A helix that exposes greasy side chains beside polar ones poses a mixed problem: a binder has to cover the hydrocarbon while leaving the polar groups with partners or with access to water. The site on this PaaI family thioesterase is such a helix, flanked by a strand and the loop at the end of the chain, and the binder is a nanobody. All the complexes here are computed models, and each effect on binding is estimated from the modelled interface, not measured.

Target sequence: MSLLSKDAQIFLATGFKSAPVAKTMGLILTYDDEGNAQIAWKREPGYDHGMGDTHGGIFCTMLDSAGWFTVAAQCKKMVVTSDLHVRMLQPAKQQDLVATARMVRSGGKLAVASMELHSADGQLVATGTASFAILGDLPI

Starting nanobody: QLQLVESGGGLVQAGGSMRLSCAASGSADPPWAGWHRQAPGKQRELVAAIWDDDTSYDDSVKGRFTISRDNTKNTVYLQMNSLKVEDTAVYYCARKRGFLSPEIYWGQGTQVTVSS

In silico complex, binder last:
């Protein structure tokens, strides 16, 4: 665990809980020992598409959040998502979901992360990659 | 504008307890609060943070320190129990209006000294 990222993780974890999308959806942020974000979501039928399973937009929101909070914490930088590419591999099957991420590359102006979305039964539901523009330091 | 007044520091024996207070003056009540500390020769580190009822702690203080808020007094507290010599530091209160707001309001710092 990097000591340089601990302040960022504490700050971001409290800030995430205040984010309206996280409160509305019930997203929970934690960090693993390597400083990667884990975004957990308990299934809510109100987010289903018309065929009765979790909407693909939820997948995208969770993957973007996992990538964003991984990059922001590890780099200690304010970032914004510039692009998000998602491959939806199978339905969630009305299960709880967890998104995880790993840093792929961090540069001076751009960072890249890869992300995975798993259902509670351990199945890979979606994958993603995203680029993040670095705007400045986190205000810690 | 907004000013933060810290109090409650001082000398305490190891194993003891101490409560720090951070009162905010002015017209705004910034919703995010954090306690940082800086030991001699070390970098300032964030040890506890609070937004509404949600708290986060550094592992070195988890279970021993509790951050809390009294909105009627616009005051944030840090209850420190089971104090160790390693907790000796200047403690700084920080407040923010929003999660990613660039402005950080700092207190002047209060010394906490833990003696064996």

Numbering runs sequentially along each chain and follows no antibody scheme. At the start, the nanobody's Trp32, Leu46, Lys96 and Phe99 gather around target Phe11. CDR2 follows the helix from Ile10 to Ser18, while CDR3 reaches the target's Met78, Pro139 and Ile140. Each candidate is made from, and compared with, the best design so far, which I call the template.

Trp32→Phe, in CDR1, leaves predicted binding about the same. The smaller ring still lies against target Phe11 but gives up the indole's hydrogen bond to Thr14, which suggests that this bond adds little. The template keeps tryptophan.

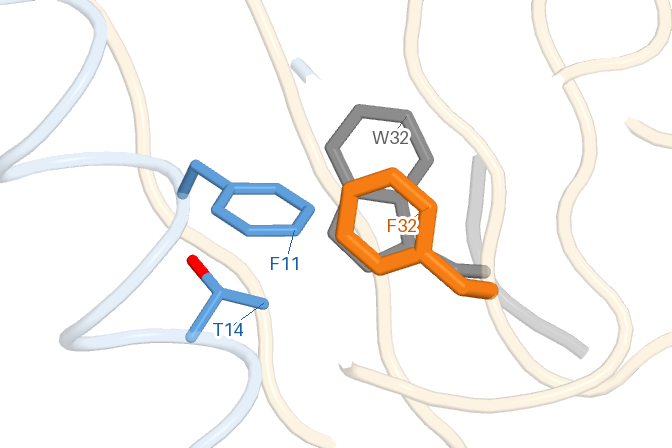
Trp32→Phe beside target Phe11 and Thr14, with the old side chain in gray, the new one in orange and target residues in blue. The close-ups each come from a single predicted structure, whose polar contacts are dashed; the discussion ignores those that don't recur across predictions.

Ala49→Thr, in CDR2, is predicted to impair binding and is dropped. The alanine methyl rests on target Thr14, and with threonine the complex cannot be modelled reliably. There may be too little room for a branched side chain.

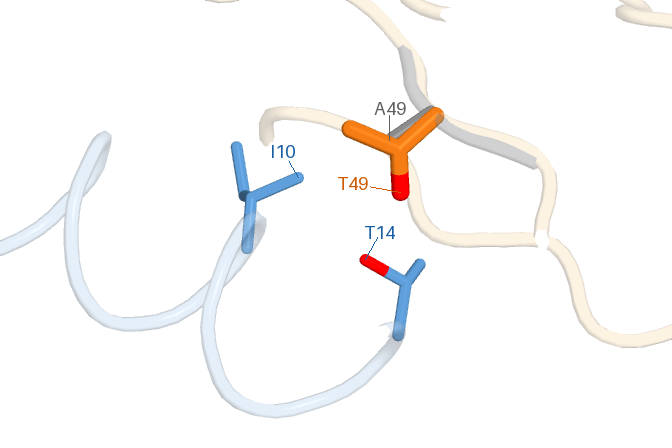
Ala49→Thr laid onto the template's pose, near target Ile10 and Thr14.

With Phe99→His, in CDR3, predicted binding is weaker. Phenylalanine covers target Phe11, Leu12 and Gly15, whereas the histidine candidate finds no dependable placement. A polar imidazole is probably a poor match for that nonpolar patch, and Phe99 stays.

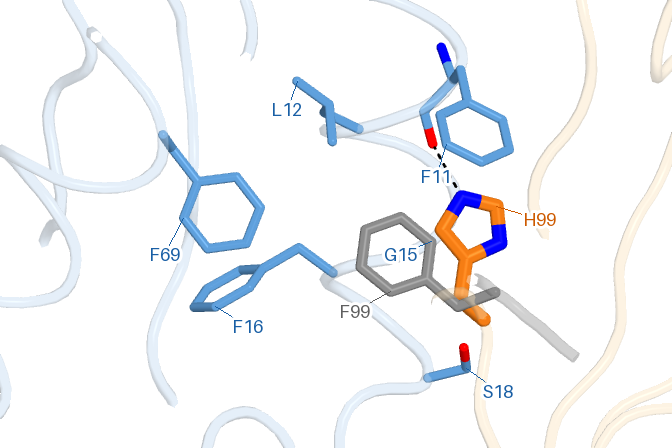
Phe99→His among target residues including Phe11, Leu12 and Gly15.

Ile104→Val, also in CDR3, is predicted to be harmful and is set aside. Isoleucine meets target Ile140, and losing a carbon could loosen that hydrophobic contact, though the new model is too uncertain to show it.

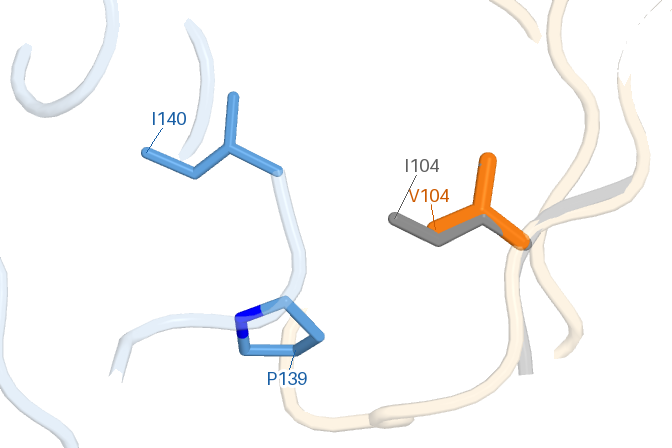
Ile104→Val laid onto the template's pose, beside target Pro139 and Ile140.

Leu100→Trp, in CDR3, makes predicted binding far stronger. Leucine touches only target Met78, while the broad indole spans Met78 and Pro139, plausibly burying more nonpolar surface. Elsewhere, binder Ser56 gains contact with Thr14 and a hydrogen bond to its backbone, and binder Asp58 meets Ile10. The nanobody's Trp51 and Phe99 ease away from Ser18 and Leu12, respectively. This candidate becomes the template.

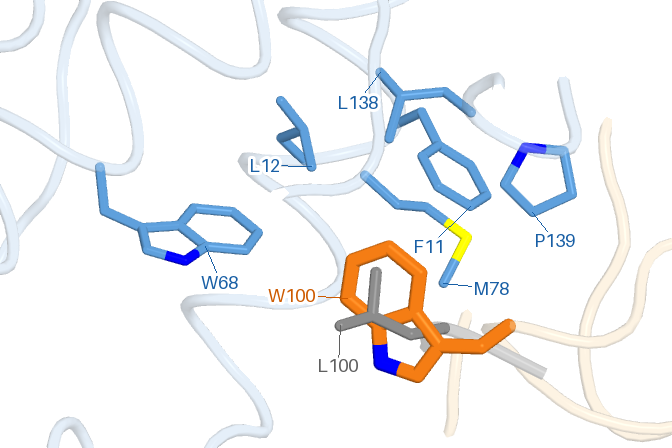
Leu100→Trp among target residues including Leu12, Trp68, Met78 and Pro139.

Trp51→Leu, in CDR2, is predicted to improve binding. For all its bulk, the tryptophan only grazes target Thr14, Gly15 and Ser18. Leucine sits against Ser18 and hydrogen-bonds to it through its own backbone, perhaps because a smaller side chain lets the main chain approach. Binder Ser56 loses contact with Ile10, but the swap is carried forward.

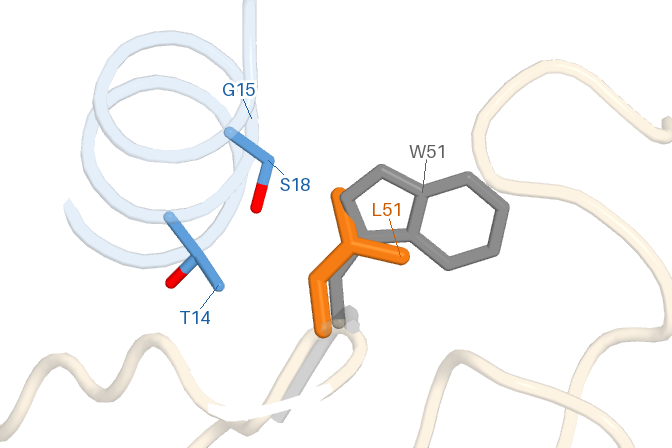
Trp51→Leu beside target Thr14, Gly15 and Ser18.

Making Trp32→Tyr and Thr55→Gln together gives stronger predicted binding, and both enter the template. Tyrosine keeps the ring contact with target Phe11, and glutamine, in CDR2, keeps the backbone hydrogen bond to Lys17. The visible gain lies elsewhere, where binder Trp100 now reaches Leu12. A small settling of the interface could be responsible, but neither swap can be credited alone.

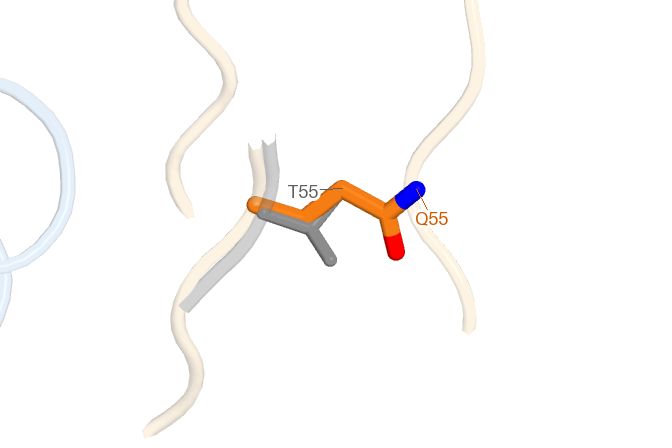
Thr55→Gln, with no target residue close enough to be drawn.

Tyr57→Gln, in CDR2, is predicted to be harmless but brings no gain, so the template stands. Either residue merely brushes target Ile10, as one would expect of a position on the rim.

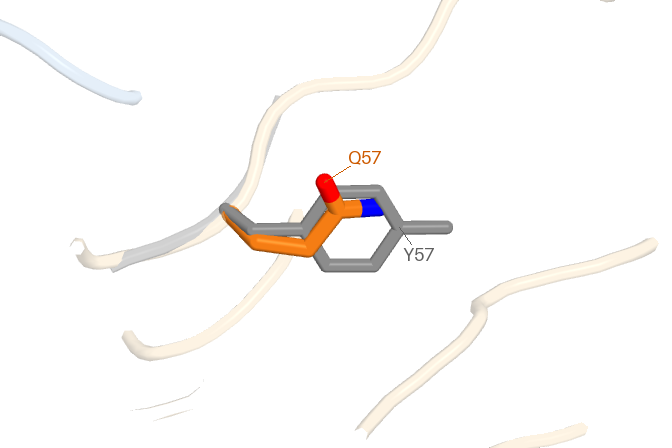
Tyr57→Gln, with no target residue near enough to appear.

Predicted binding is weaker with Ser56→Gln. In the current template, this serine touches target Ile10 and Thr14 and hydrogen-bonds to both the backbone and the side chain of Thr14. Glutamine lies against Ala13 and Thr14 without those bonds, probably because its amide sits too far out. Serine is retained.

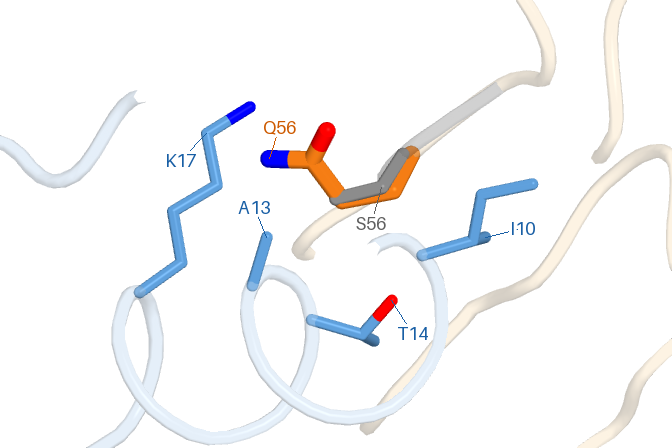
Ser56→Gln with target Ile10, Ala13, Thr14 and Lys17.

The pair Tyr32→Phe and Trp100→Tyr is predicted to impair binding and is not kept. Binder Phe32 still meets Phe11, but Tyr100 holds only Met78, where tryptophan covers target Leu12, Trp68 and Met78. The shrunken footprint at position 100 is the likelier cause, although the pairing leaves that unproven.

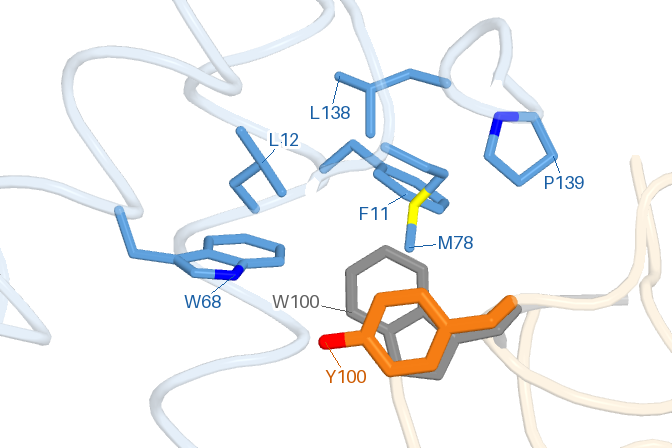
Trp100→Tyr among target residues including Leu12, Trp68 and Met78.

Lys96→Ala, in CDR3, makes predicted binding far weaker. Lysine lays its chain against target Phe11 and hydrogen-bonds to the backbone of Pro139, apparently tying the helix and the terminal loop to the same binder residue. Alanine makes no lasting contact, and binder Ile104 slips from Ile140 to Pro139. The lysine stays.

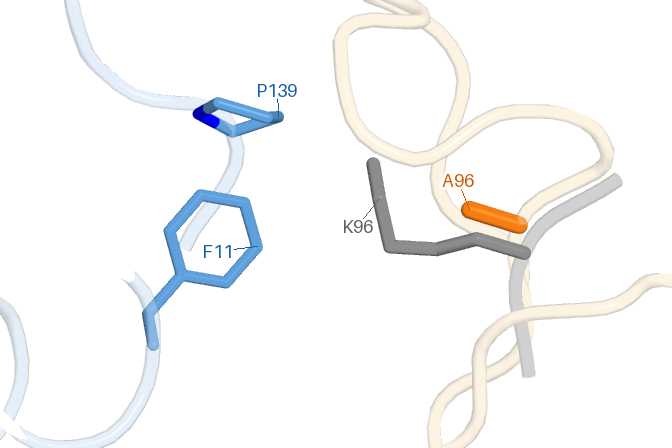
Lys96→Ala beside target Phe11 and Pro139.

Ile50→Gly, in CDR2, has little effect on predicted binding, and the template is unchanged. Both residues only skim target Thr14, so the side chain seems to offer the interface little. Binder Leu51 loses its backbone hydrogen bond to Ser18 at no evident cost.

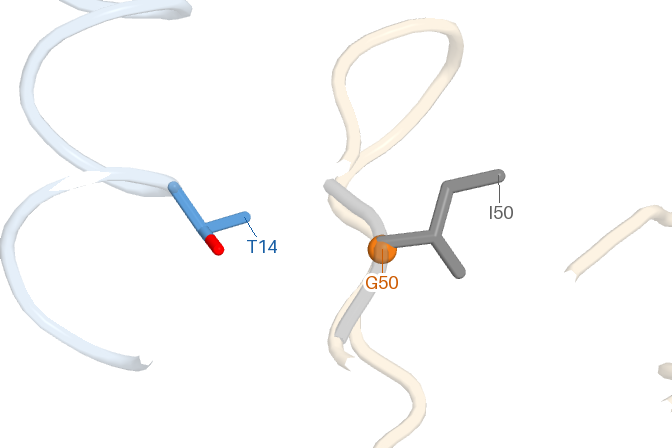
Ile50→Gly near target Thr14.

With Ser56→Asp, predicted binding holds about level. Aspartate stays against target Thr14 but loses serine's hydrogen bonds and its contact with Ile10. It forms a salt bridge with Lys17 instead, a compensation that neutral glutamine could not offer. The trade looks even, and the template keeps serine.

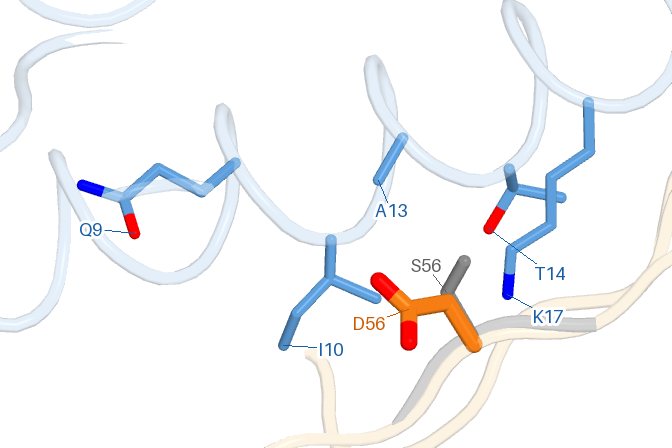
Ser56→Asp among target residues including Ile10, Thr14 and Lys17.

Phe99→Lys combined with Ile104→Phe is predicted to be very harmful and is discarded. In the template, Phe99 covers target Phe11 and Gly15, and Ile104 meets Ile140. The candidate yields no trustworthy complex, so a charge on a nonpolar patch, crowding by the new ring, or both could be at fault.

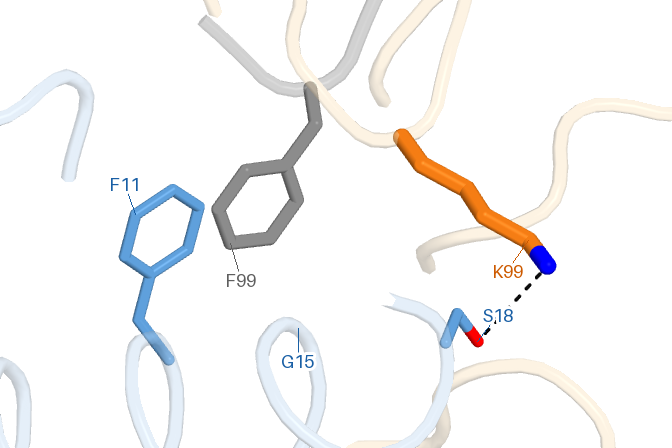
Phe99→Lys beside target Phe11, Gly15 and Ser18.

Asp58→Trp, in CDR2, together with Trp100→Met weakens predicted binding. The new tryptophan keeps target Ile10 and adds Leu3, while methionine touches Met78 and Pro139 but leaves Leu12 and Trp68. The flexible chain probably loses more than position 58 gains, though the effects are not separated. Neither swap is kept.

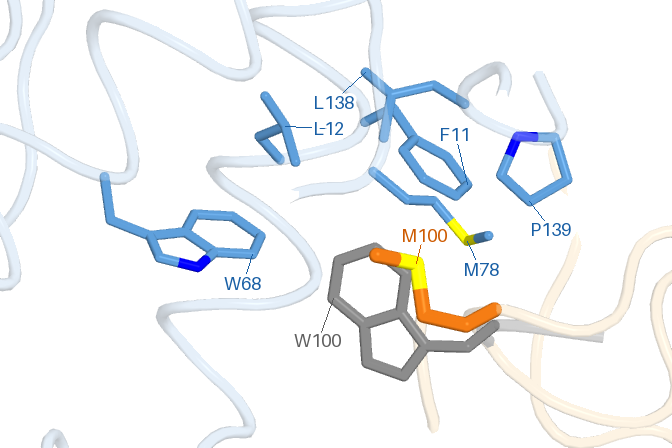
Trp100→Met among target residues including Leu12, Trp68, Met78 and Pro139.

Phe99→Arg is predicted to impair binding severely and is rejected. With the ring gone from target Phe11 and Gly15, the nanobody can no longer be placed with confidence. Taken with the histidine and lysine candidates, this suggests that the patch tolerates polar or charged groups poorly.

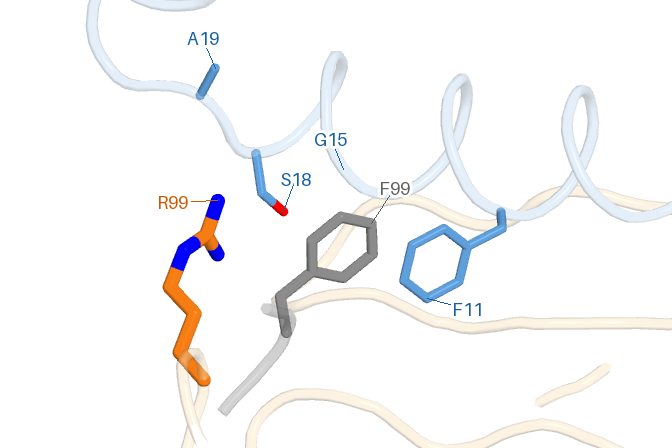
Phe99→Arg laid onto the template's pose, near target Phe11, Gly15, Ser18 and Ala19.

When Tyr32→Ile is paired with Ser56→Thr, predicted binding is far weaker, so the template stands. Threonine reproduces serine's contacts, but isoleucine leaves target Phe11 and scarcely reaches Thr14. Binder Leu46 also loses Phe11, Leu51 its hydrogen bond to Ser18, and Trp100 its contact with Leu12. This points toward the missing aromatic ring at position 32, without clearing the threonine.

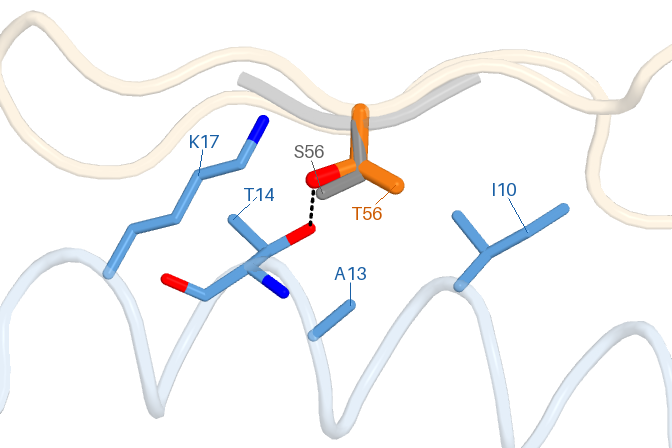
Ser56→Thr with target Ile10, Ala13, Thr14 and Lys17.

Lys96→Val is predicted to be very harmful and is not adopted. Valine touches target Pro139 but has no side-chain donor for its backbone and misses Phe11. Binder Ser56 and Trp100 lose packing against Thr14 and Leu12, respectively, and new contacts from binder Leu51, Asp58 and Ile104 do not make up the difference. As with alanine, a short nonpolar side chain seems unable to replace lysine's reach and amino group.

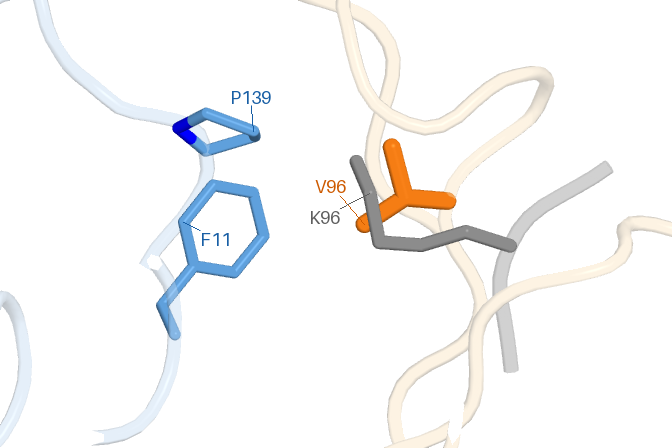
Lys96→Val beside target Phe11 and Pro139.

The best design overall carries Trp32→Tyr, Trp51→Leu, Thr55→Gln and Leu100→Trp. Its predicted binding is far stronger than that of the starting nanobody, and its interface is modelled with confidence.

Final nanobody: QLQLVESGGGLVQAGGSMRLSCAASGSADPPYAGWHRQAPGKQRELVAAILDDDQSYDDSVKGRFTISRDNTKNTVYLQMNSLKVEDTAVYYCARKRGFWSPEIYWGQGTQVTVSS

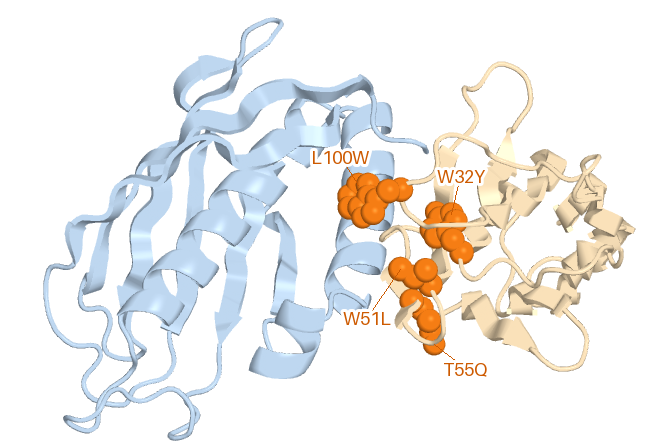
The whole final complex, with the target in pale blue, the nanobody in pale orange and the side chains that differ from the start as orange spheres.

Against this target, the predictions favor a largely hydrophobic collar around Phe11: an aromatic ring at binder position 32, phenylalanine at 99 and lysine at 96, which also bonds to the backbone of target Pro139. Framework Leu46 joins that collar but is untested. Next to it, they favor tryptophan at 100 to span target Leu12, Trp68 and Met78, and isoleucine at 104 against Ile140.

Along the more polar stretch of the helix, the models prefer modest side chains in CDR2: alanine at 49, leucine at 51, and at 56 a short polar residue, either serine bonding to target Thr14 or aspartate pairing with Lys17. Binder positions 50 and 57 appear tolerant. The swaps to avoid, on these predictions, are those that put polarity or charge at 99, a short nonpolar residue at 96, extra bulk at 49, a long neutral side chain at 56 or a smaller one at 104, and probably those that shrink 100 or take the ring from 32.